The target was a DNA-binding transcriptional regulator of the ArsR family from Actinomycetes: MDTAPRTTPGDVDLDHAVDVLRLLADRTRLAVLALLDGTEMSVTTLAETLDRPTPAISQHLAKLRAGHLVVTRREGTTVFYTQANEHVAALVTNVLQHTEHTLYPVPPHHR

The starting binder was a nanobody, numbered sequentially along its chain: DVQLVESGGGLVQPGGSLRLSCAASGFTSSIRDMGWFRQAPGKEREFIGAITPRYGLAYYAVSEKGRFTISRDNSKNTLYLQMNSLRPEDTAVYYCAASVERIRDPFRGGYDYWGQGTLVTVSS

A model of the two together, with the target as the first chain:
Amino acid sequence: MDTAPRTTPGDVDLDHAVDVLRLLADRTRLAVLALLDGTEMSVTTLAETLDRPTPAISQHLAKLRAGHLVVTRREGTTVFYTQANEHVAALVTNVLQHTEHTLYPVPPHHR
Amino acid sequence: DVQLVESGGGLVQPGGSLRLSCAASGFTSSIRDMGWFRQAPGKEREFIGAITPRYGLAYYAVSEKGRFTISRDNSKNTLYLQMNSLRPEDTAVYYCAASVERIRDPFRGGYDYWGQGTLVTVSS
Repeated sequence: MDTAPRTTPGDVDLDHAVDVLRLLADRTRLAVLALLDGTEMSVTTLAETLDRPTPAISQHLAKLRAGHLVVTRREGTTVFYTQANEHVAALVTNVLQHTEHTLYPVPPHHR
Repeated sequence: DVQLVESGGGLVQPGGSLRLSCAASGFTSSIRDMGWFRQAPGKEREFIGAITPRYGLAYYAVSEKGRFTISRDNSKNTLYLQMNSLRPEDTAVYYCAASVERIRDPFRGGYDYWGQGTLVTVSS
């Protein structure tokens, strides 16, 4: 028996990584991240673009922000969202490129 | 000498189709964002749609109702707008816009470069 039980850093890292993957495992949240490809968008713009109610998009953005996948910048009364960092951008890129024909590009008229 | 040159406009009958092209030239930095706008007589300029820089995802203002398709050929720095089922209310000057830096809310036209526009007239 070891002198003291303890959690290894690898165990904690894997738990956090799984949480990130769970956040990405949603069609709407992944679409939101894909739209934030080098651009800033308000919740209204994202909702309009995705043809979804603003409250529904706000709920997804709240989850993404709590998971540190997006960050915000305020300009007047408007909040703009962007991908949090280059690691999030690379992750989203790899997922979309791997599954390109199942996610993107989907003909715009089918949605 | 940075230029965006739209082409493909003209007169078309209702129900017809047109494909607009926007050729970008003279850019020393890679173009990030490209998009389409239009301005009908007596109205404010309106966002049609754009394409994201890395993923190539096209997105549109809801008002176009799925009749328009945006695509981009990065090897030619050319943006396309395929317009189908055209109506008289689609009559406008169509503008291409581009940016080499991050844009803010694309609906508000935060693009750095604009073309001169190409006229589309939908009439019997």

All structures and binding effects described here were computed, and would need confirmation by experiment.

The first round tested P106N in the binder's CDR3 loop, where proline rested against target Met41. Set against the starting design, the variant was a weaker predicted binder. It could not be placed on the target with confidence, so its contacts were unknown, but proline may have supplied a nonpolar surface and backbone rigidity that asparagine lacked. The starting design remained the incumbent, the best design so far.

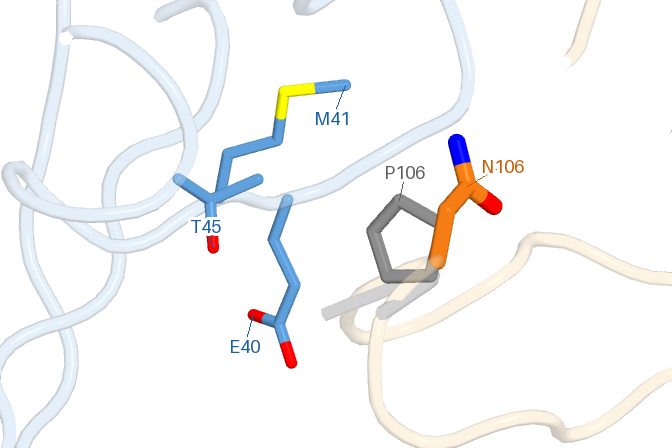
P106N beside target Glu40, Met41 and Thr45, with the old side chain gray, the new one orange and target residues blue. The close-ups each come from a single predicted structure, whose polar contacts are dashed; a bond that most other predictions lack is treated as absent in the text.

Round 2 tested D33F+Y55W. Asp33 in CDR1 grazed target Gly38 and Thr39. Tyr55 in CDR2 packed against target Ala34, Asp37, Val92, Thr93 and Leu96, with hydrogen bonds to Asp37, Gln83 and Ala89. Relative to the incumbent, predicted binding deteriorated, and the pair was dropped. No reliable pose emerged. Either larger side chain could have crowded the interface, but their effects were not separable.

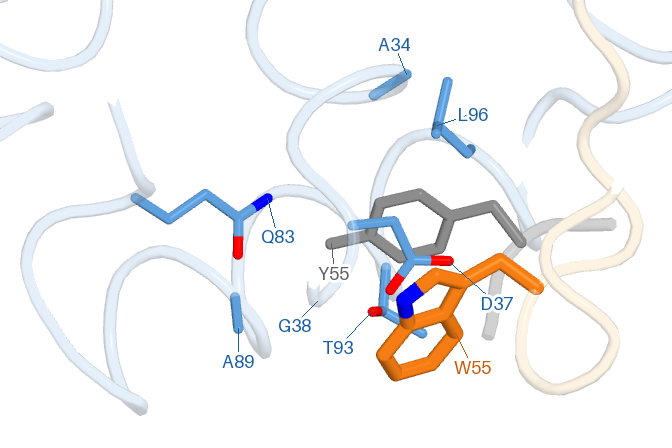
Y55W laid onto the earlier design's pose, with target Ala34, Asp37, Gly38, Gln83, Ala89, Thr93 and Leu96.

Round 3 modelled D33N, again changing the aspartate at the edge of target Gly38 and Thr39. The substitution appeared to enhance predicted binding, and the variant became the incumbent. Asn33 formed a hydrogen bond to the backbone of target Gly38, and binder Arg102 also settled against that glycine. Binder Thr52 lost its hydrogen bond to target Asp37, and binder Phe107 its contact with target Glu48. The amide probably helped by supplying a hydrogen-bond donor and removing a negative charge near an acidic stretch of the target, with little change in size.

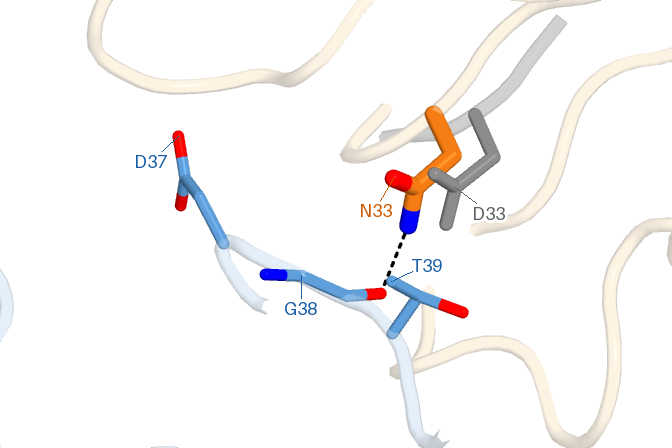
D33N with target Asp37, Gly38 and Thr39.

In round 4, N33Y replaced the asparagine bonded to the backbone of target Gly38. The binder bearing it was predicted to stick far worse than the incumbent, so Asn33 was kept. The variant had no dependable binding geometry. An aromatic ring was probably too bulky for a position so close to the target backbone, a reading also compatible with the earlier pair containing Phe33.

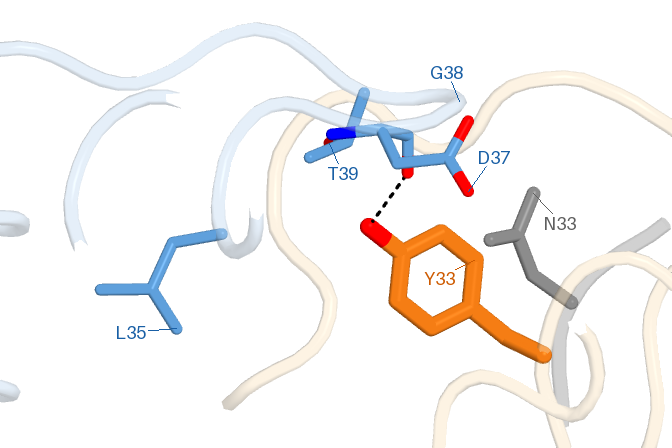
N33Y with target Leu35, Asp37, Gly38 and Thr39.

Round 5 introduced R102Y in CDR3, where arginine lay against target Gly38, Thr39, Glu40 and Thr82 and formed a salt bridge with Glu40. Put simply, the substitution made the modelled binder hold less tightly, and it was discarded. Tyr102 kept the packing and hydrogen-bonded to the backbone of target Thr39, while binder Arg108 gained a salt bridge with target Glu75. These additions apparently did not compensate for removing the positive charge beside Glu40.

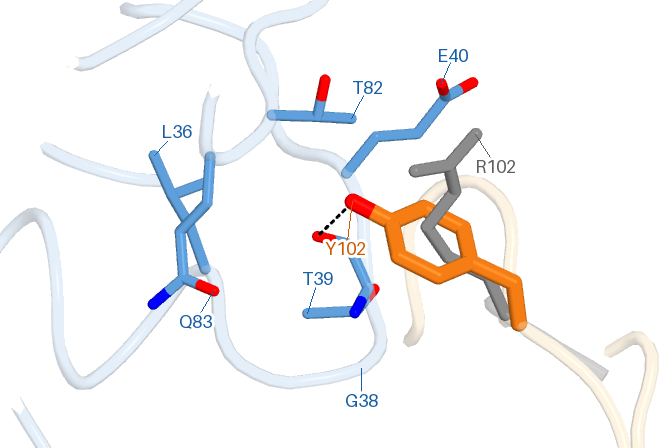
R102Y with target Leu36, Gly38, Thr39, Glu40, Thr82 and Gln83.

Round 6 examined Y55F, removing the hydroxyl from a CDR2 tyrosine that now leaned on target Leu96 and Gln97. Compared with the incumbent, the variant was a weaker predicted binder and was not retained. Phe55 still touched Leu96 and made a backbone hydrogen bond to target Asp37, but lost Gln97. The hydroxyl may have suited the partly polar surface of this target helix.

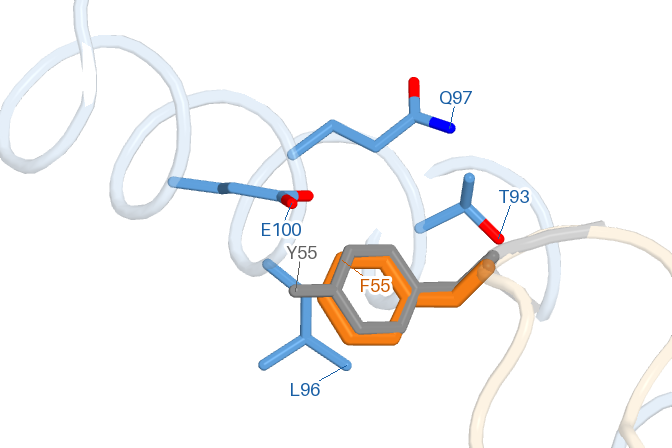
Y55F with target Thr93, Leu96, Gln97 and Glu100.

Round 7 tested I103L at a CDR3 position whose main chain hydrogen-bonded to target Thr39 and to the backbones of Gly38 and Glu40. Predicted binding persisted essentially unchanged, and the incumbent stayed. Leu103 preserved those bonds and added packing against Thr39. The extra contact brought no evident benefit, suggesting that this position worked mainly through its backbone.

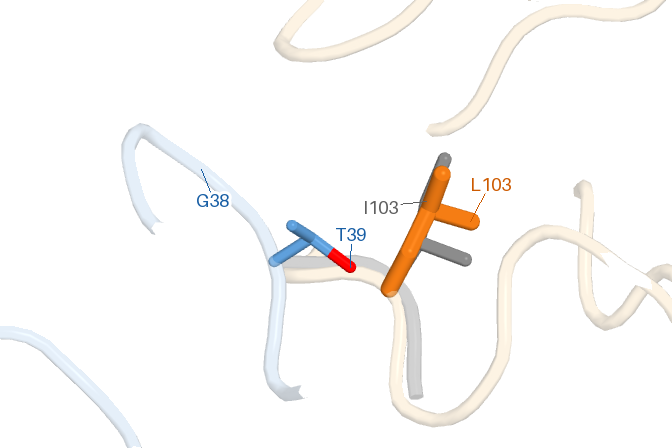
I103L with target Gly38 and Thr39.

Round 8 modelled P106M, replacing the CDR3 proline that now touched target Thr39 and Met41. It appeared to impair predicted binding severely and was rejected. No trustworthy pose was obtained. Since both polar asparagine and nonpolar methionine had fared poorly, the loop probably depended on the shape and constraint of the proline ring more than on hydrophobicity alone.

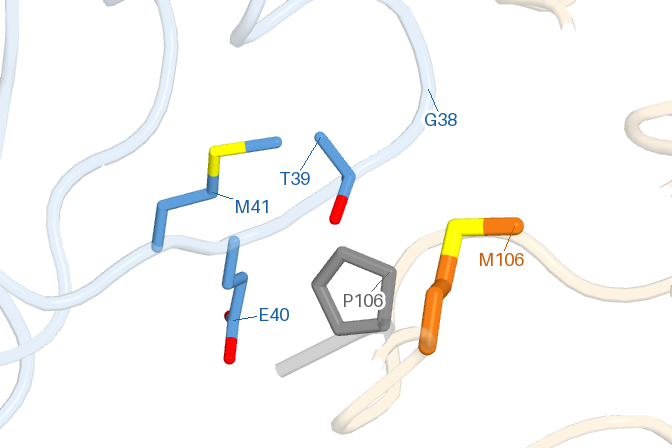
P106M laid onto the earlier design's pose, with target Gly38, Thr39, Glu40 and Met41.

Round 9 tested T52W+I103N. Thr52 in CDR2 sat against target Asp37, while the backbone of binder Ile103 paired with target Gly38 through Glu40. The binder bearing both was predicted to stick far worse than the incumbent and was set aside. Its placement was uncertain. Tryptophan may have crowded Asp37, or asparagine may have unsettled the CDR3 backbone, but neither was tested alone.

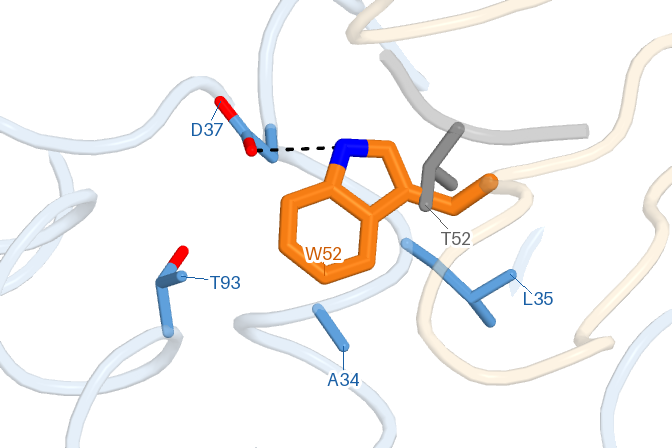
T52W with target Ala34, Leu35, Asp37 and Thr93.

Round 10 introduced P53R+D105T. Pro53 in CDR2 contacted target Asp37 and Gly38, while Asp105 in CDR3 touched target Phe80 and shared a main-chain hydrogen bond with Glu40. In short, the pair made the modelled binder hold far less tightly, and neither substitution was kept. The new contacts could not be established. Both positions met the same target segment, and either change could have disturbed the fit.

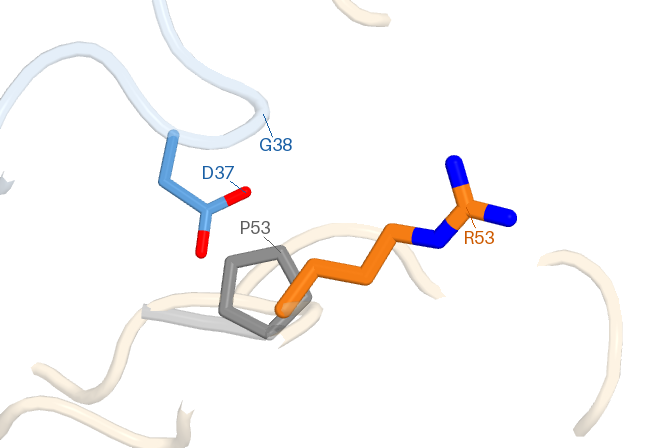
P53R with target Asp37 and Gly38.

In round 11, I103V shortened the CDR3 residue whose backbone bonded to target Gly38, Thr39 and Glu40. Set against the incumbent, the variant was a stronger predicted binder, and I103V was carried forward with D33N. Val103 retained the main-chain bonds to Gly38 and Glu40 but lost the bond to Thr39, so the contacts did not explain the gain. A smaller, still beta-branched side chain may have favored the extended conformation needed to pair with the target strand.

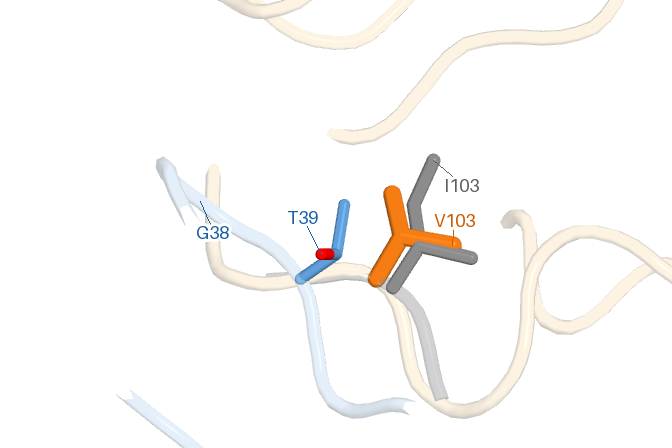
I103V with target Gly38 and Thr39.

Round 12 examined I51W in CDR2, where isoleucine only brushed target His110. Relative to the incumbent, computed binding deteriorated sharply, and Ile51 stayed. Trp51 made no consistent target contact. Binder Thr52 and Pro53 lost their packing on target Asp37, and Pro53 also left Gly38, while binder Tyr55 gained contacts with target Ala34, Asp37 and Val92. The large ring probably acted indirectly by rearranging CDR2.

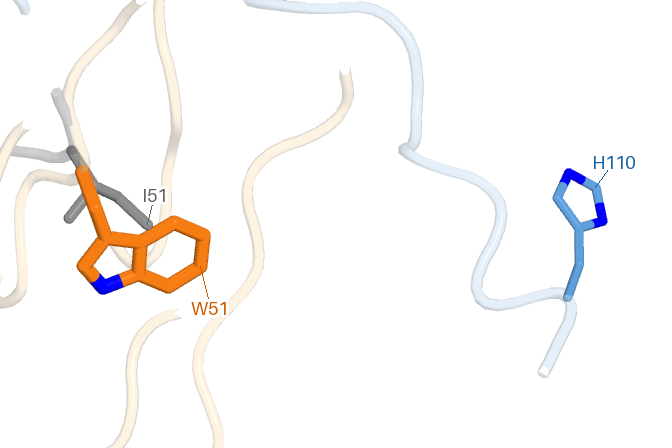
I51W with target His110.

Round 13 modelled F107R in CDR3, where phenylalanine rested on target Thr45. The substitution appeared to impair predicted binding and was not adopted. Arg107 kept that contact and added a hydrogen bond to target Thr49, which left the decline unexplained by contacts alone. A flexible, charged chain may have covered this helix less effectively than an aromatic ring.

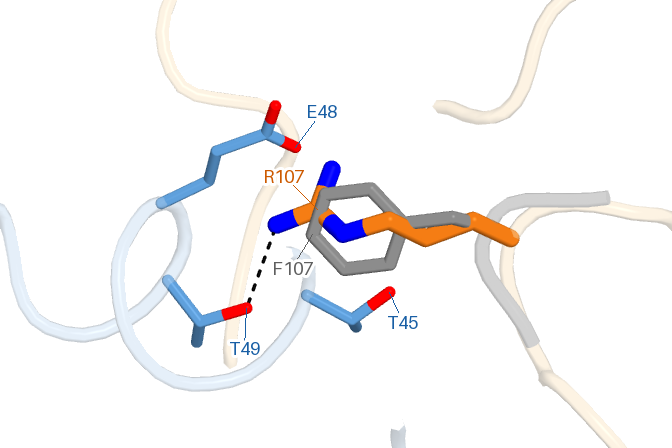
F107R with target Thr45, Glu48 and Thr49.

Round 14 tested R54Y+Y55D in CDR2, where both original residues made backbone hydrogen bonds to target Asp37. Arg54 also formed a salt bridge with Asp37 and packed against it, Ala89 and Thr93, while Tyr55 touched target Leu96, Gln97 and Arg111. The binder bearing the pair was expected to stick far worse than the incumbent and was dropped. No credible pose was found. Losing a positive charge and adding a negative one near Asp37 was plausibly unfavorable, although the individual effects were unresolved.

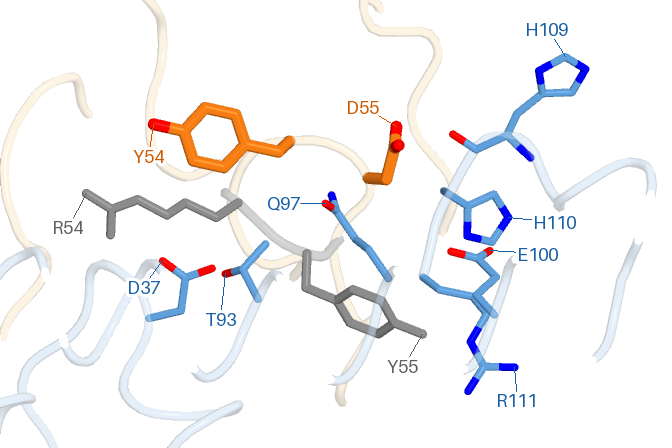
R54Y+Y55D laid onto the earlier design's pose, with target Asp37, Thr93, Gln97, Glu100, His109, His110 and Arg111.

In round 15, R102K replaced the CDR3 arginine lying across target Gly38, Thr39, Glu40 and Thr82. Put simply, the modelled binder held about as tightly as before, and the incumbent was retained. Lys102 touched the same residues. Together with the tyrosine result, this suggested that a long, positively charged side chain near Glu40 mattered more than arginine specifically.

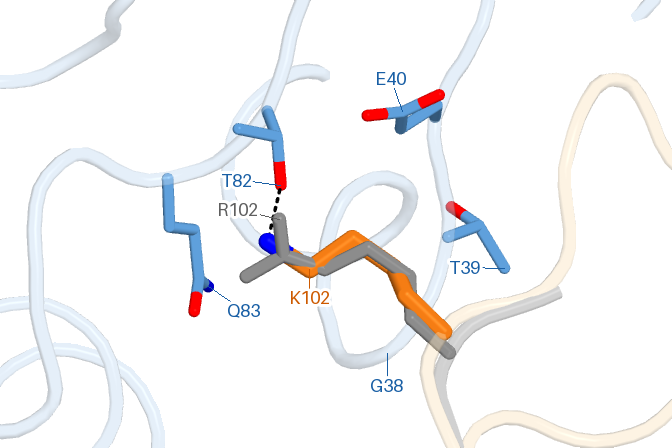
R102K with target Gly38, Thr39, Glu40, Thr82 and Gln83.

Round 16 introduced R104K+F107Y in CDR3. Arg104 formed a salt bridge with target Glu40 but also pressed against the like-charged target Arg73, and Phe107 contacted target Thr45. Compared with the incumbent, the variant was a stronger predicted binder, and both substitutions were carried forward. Lys104 made only glancing contact with Glu40 and Arg73. Tyr107 kept Thr45 and hydrogen-bonded to target Thr49, while binder framework residue Val62 gained packing against target Glu48. Reduced charge repulsion, or a hydrogen bond added without sacrificing the ring, could have explained the gain, but neither substitution was isolated.

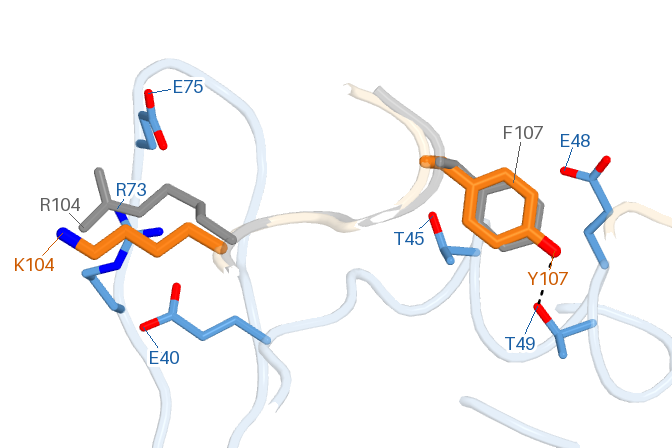
R104K+F107Y with target Glu40, Thr45, Glu48, Thr49, Arg73 and Glu75.

Round 17 examined D105S, changing the CDR3 aspartate that lay against target Phe80 and paired with the backbone of target Glu40. Relative to the incumbent, predicted binding deteriorated greatly, and Asp105 was kept. Ser105 lost the main-chain bond and scarcely reached Phe80, and binder Pro106 lost contact with target Thr39. The aspartate side chain probably helped hold the loop in register with the target strand.

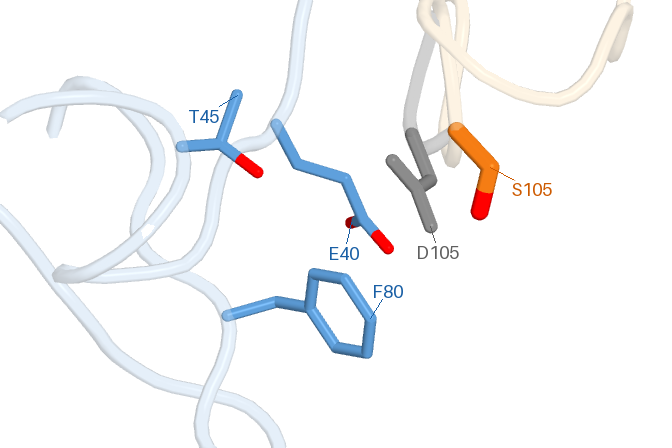
D105S with target Glu40, Thr45 and Phe80.

The best design overall carried D33N+I103V+R104K+F107Y. It was predicted to bind far better than the starting nanobody, and its interface was modelled with moderate confidence.

Its sequence was: DVQLVESGGGLVQPGGSLRLSCAASGFTSSIRNMGWFRQAPGKEREFIGAITPRYGLAYYAVSEKGRFTISRDNSKNTLYLQMNSLRPEDTAVYYCAASVERVKDPYRGGYDYWGQGTLVTVSS

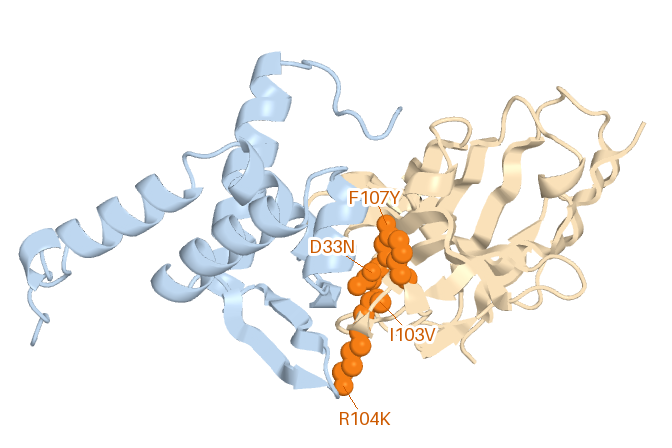
The final complex, with the target pale blue, the binder pale orange and side chains differing from the start as orange spheres.

Taken together, the predictions favored a binder that fitted closely around target Asp37 through Met41. In CDR3, this meant backbone pairing with target Gly38 and Glu40, supported by a compact valine at 103, aspartate at 105 and proline at 106. Position 102 suited a long, positive side chain, either arginine or lysine. Lysine at 104 and tyrosine at 107 were favored as a pair, the former easing away from target Arg73 and the latter meeting target Thr45 and Thr49. In CDR1, position 33 suited a small, neutral amide able to bond to target Gly38.

In CDR2, the favored arrangement kept Thr52 and Pro53 against target Asp37, a positive Arg54 near target Asp37 and Glu86, and Tyr55, with its hydroxyl, against target Leu96 and Gln97. Binder Leu57, Tyr59 and Val62 supplied further packing but were never varied. The predictions disfavored bulky aromatics at binder positions 33 and 51, tyrosine at 102, serine at 105, arginine at 107 and replacement of Pro106. They favored modest changes in size or polarity that preserved the backbone pairing, and an added contact alone did not ensure better predicted binding.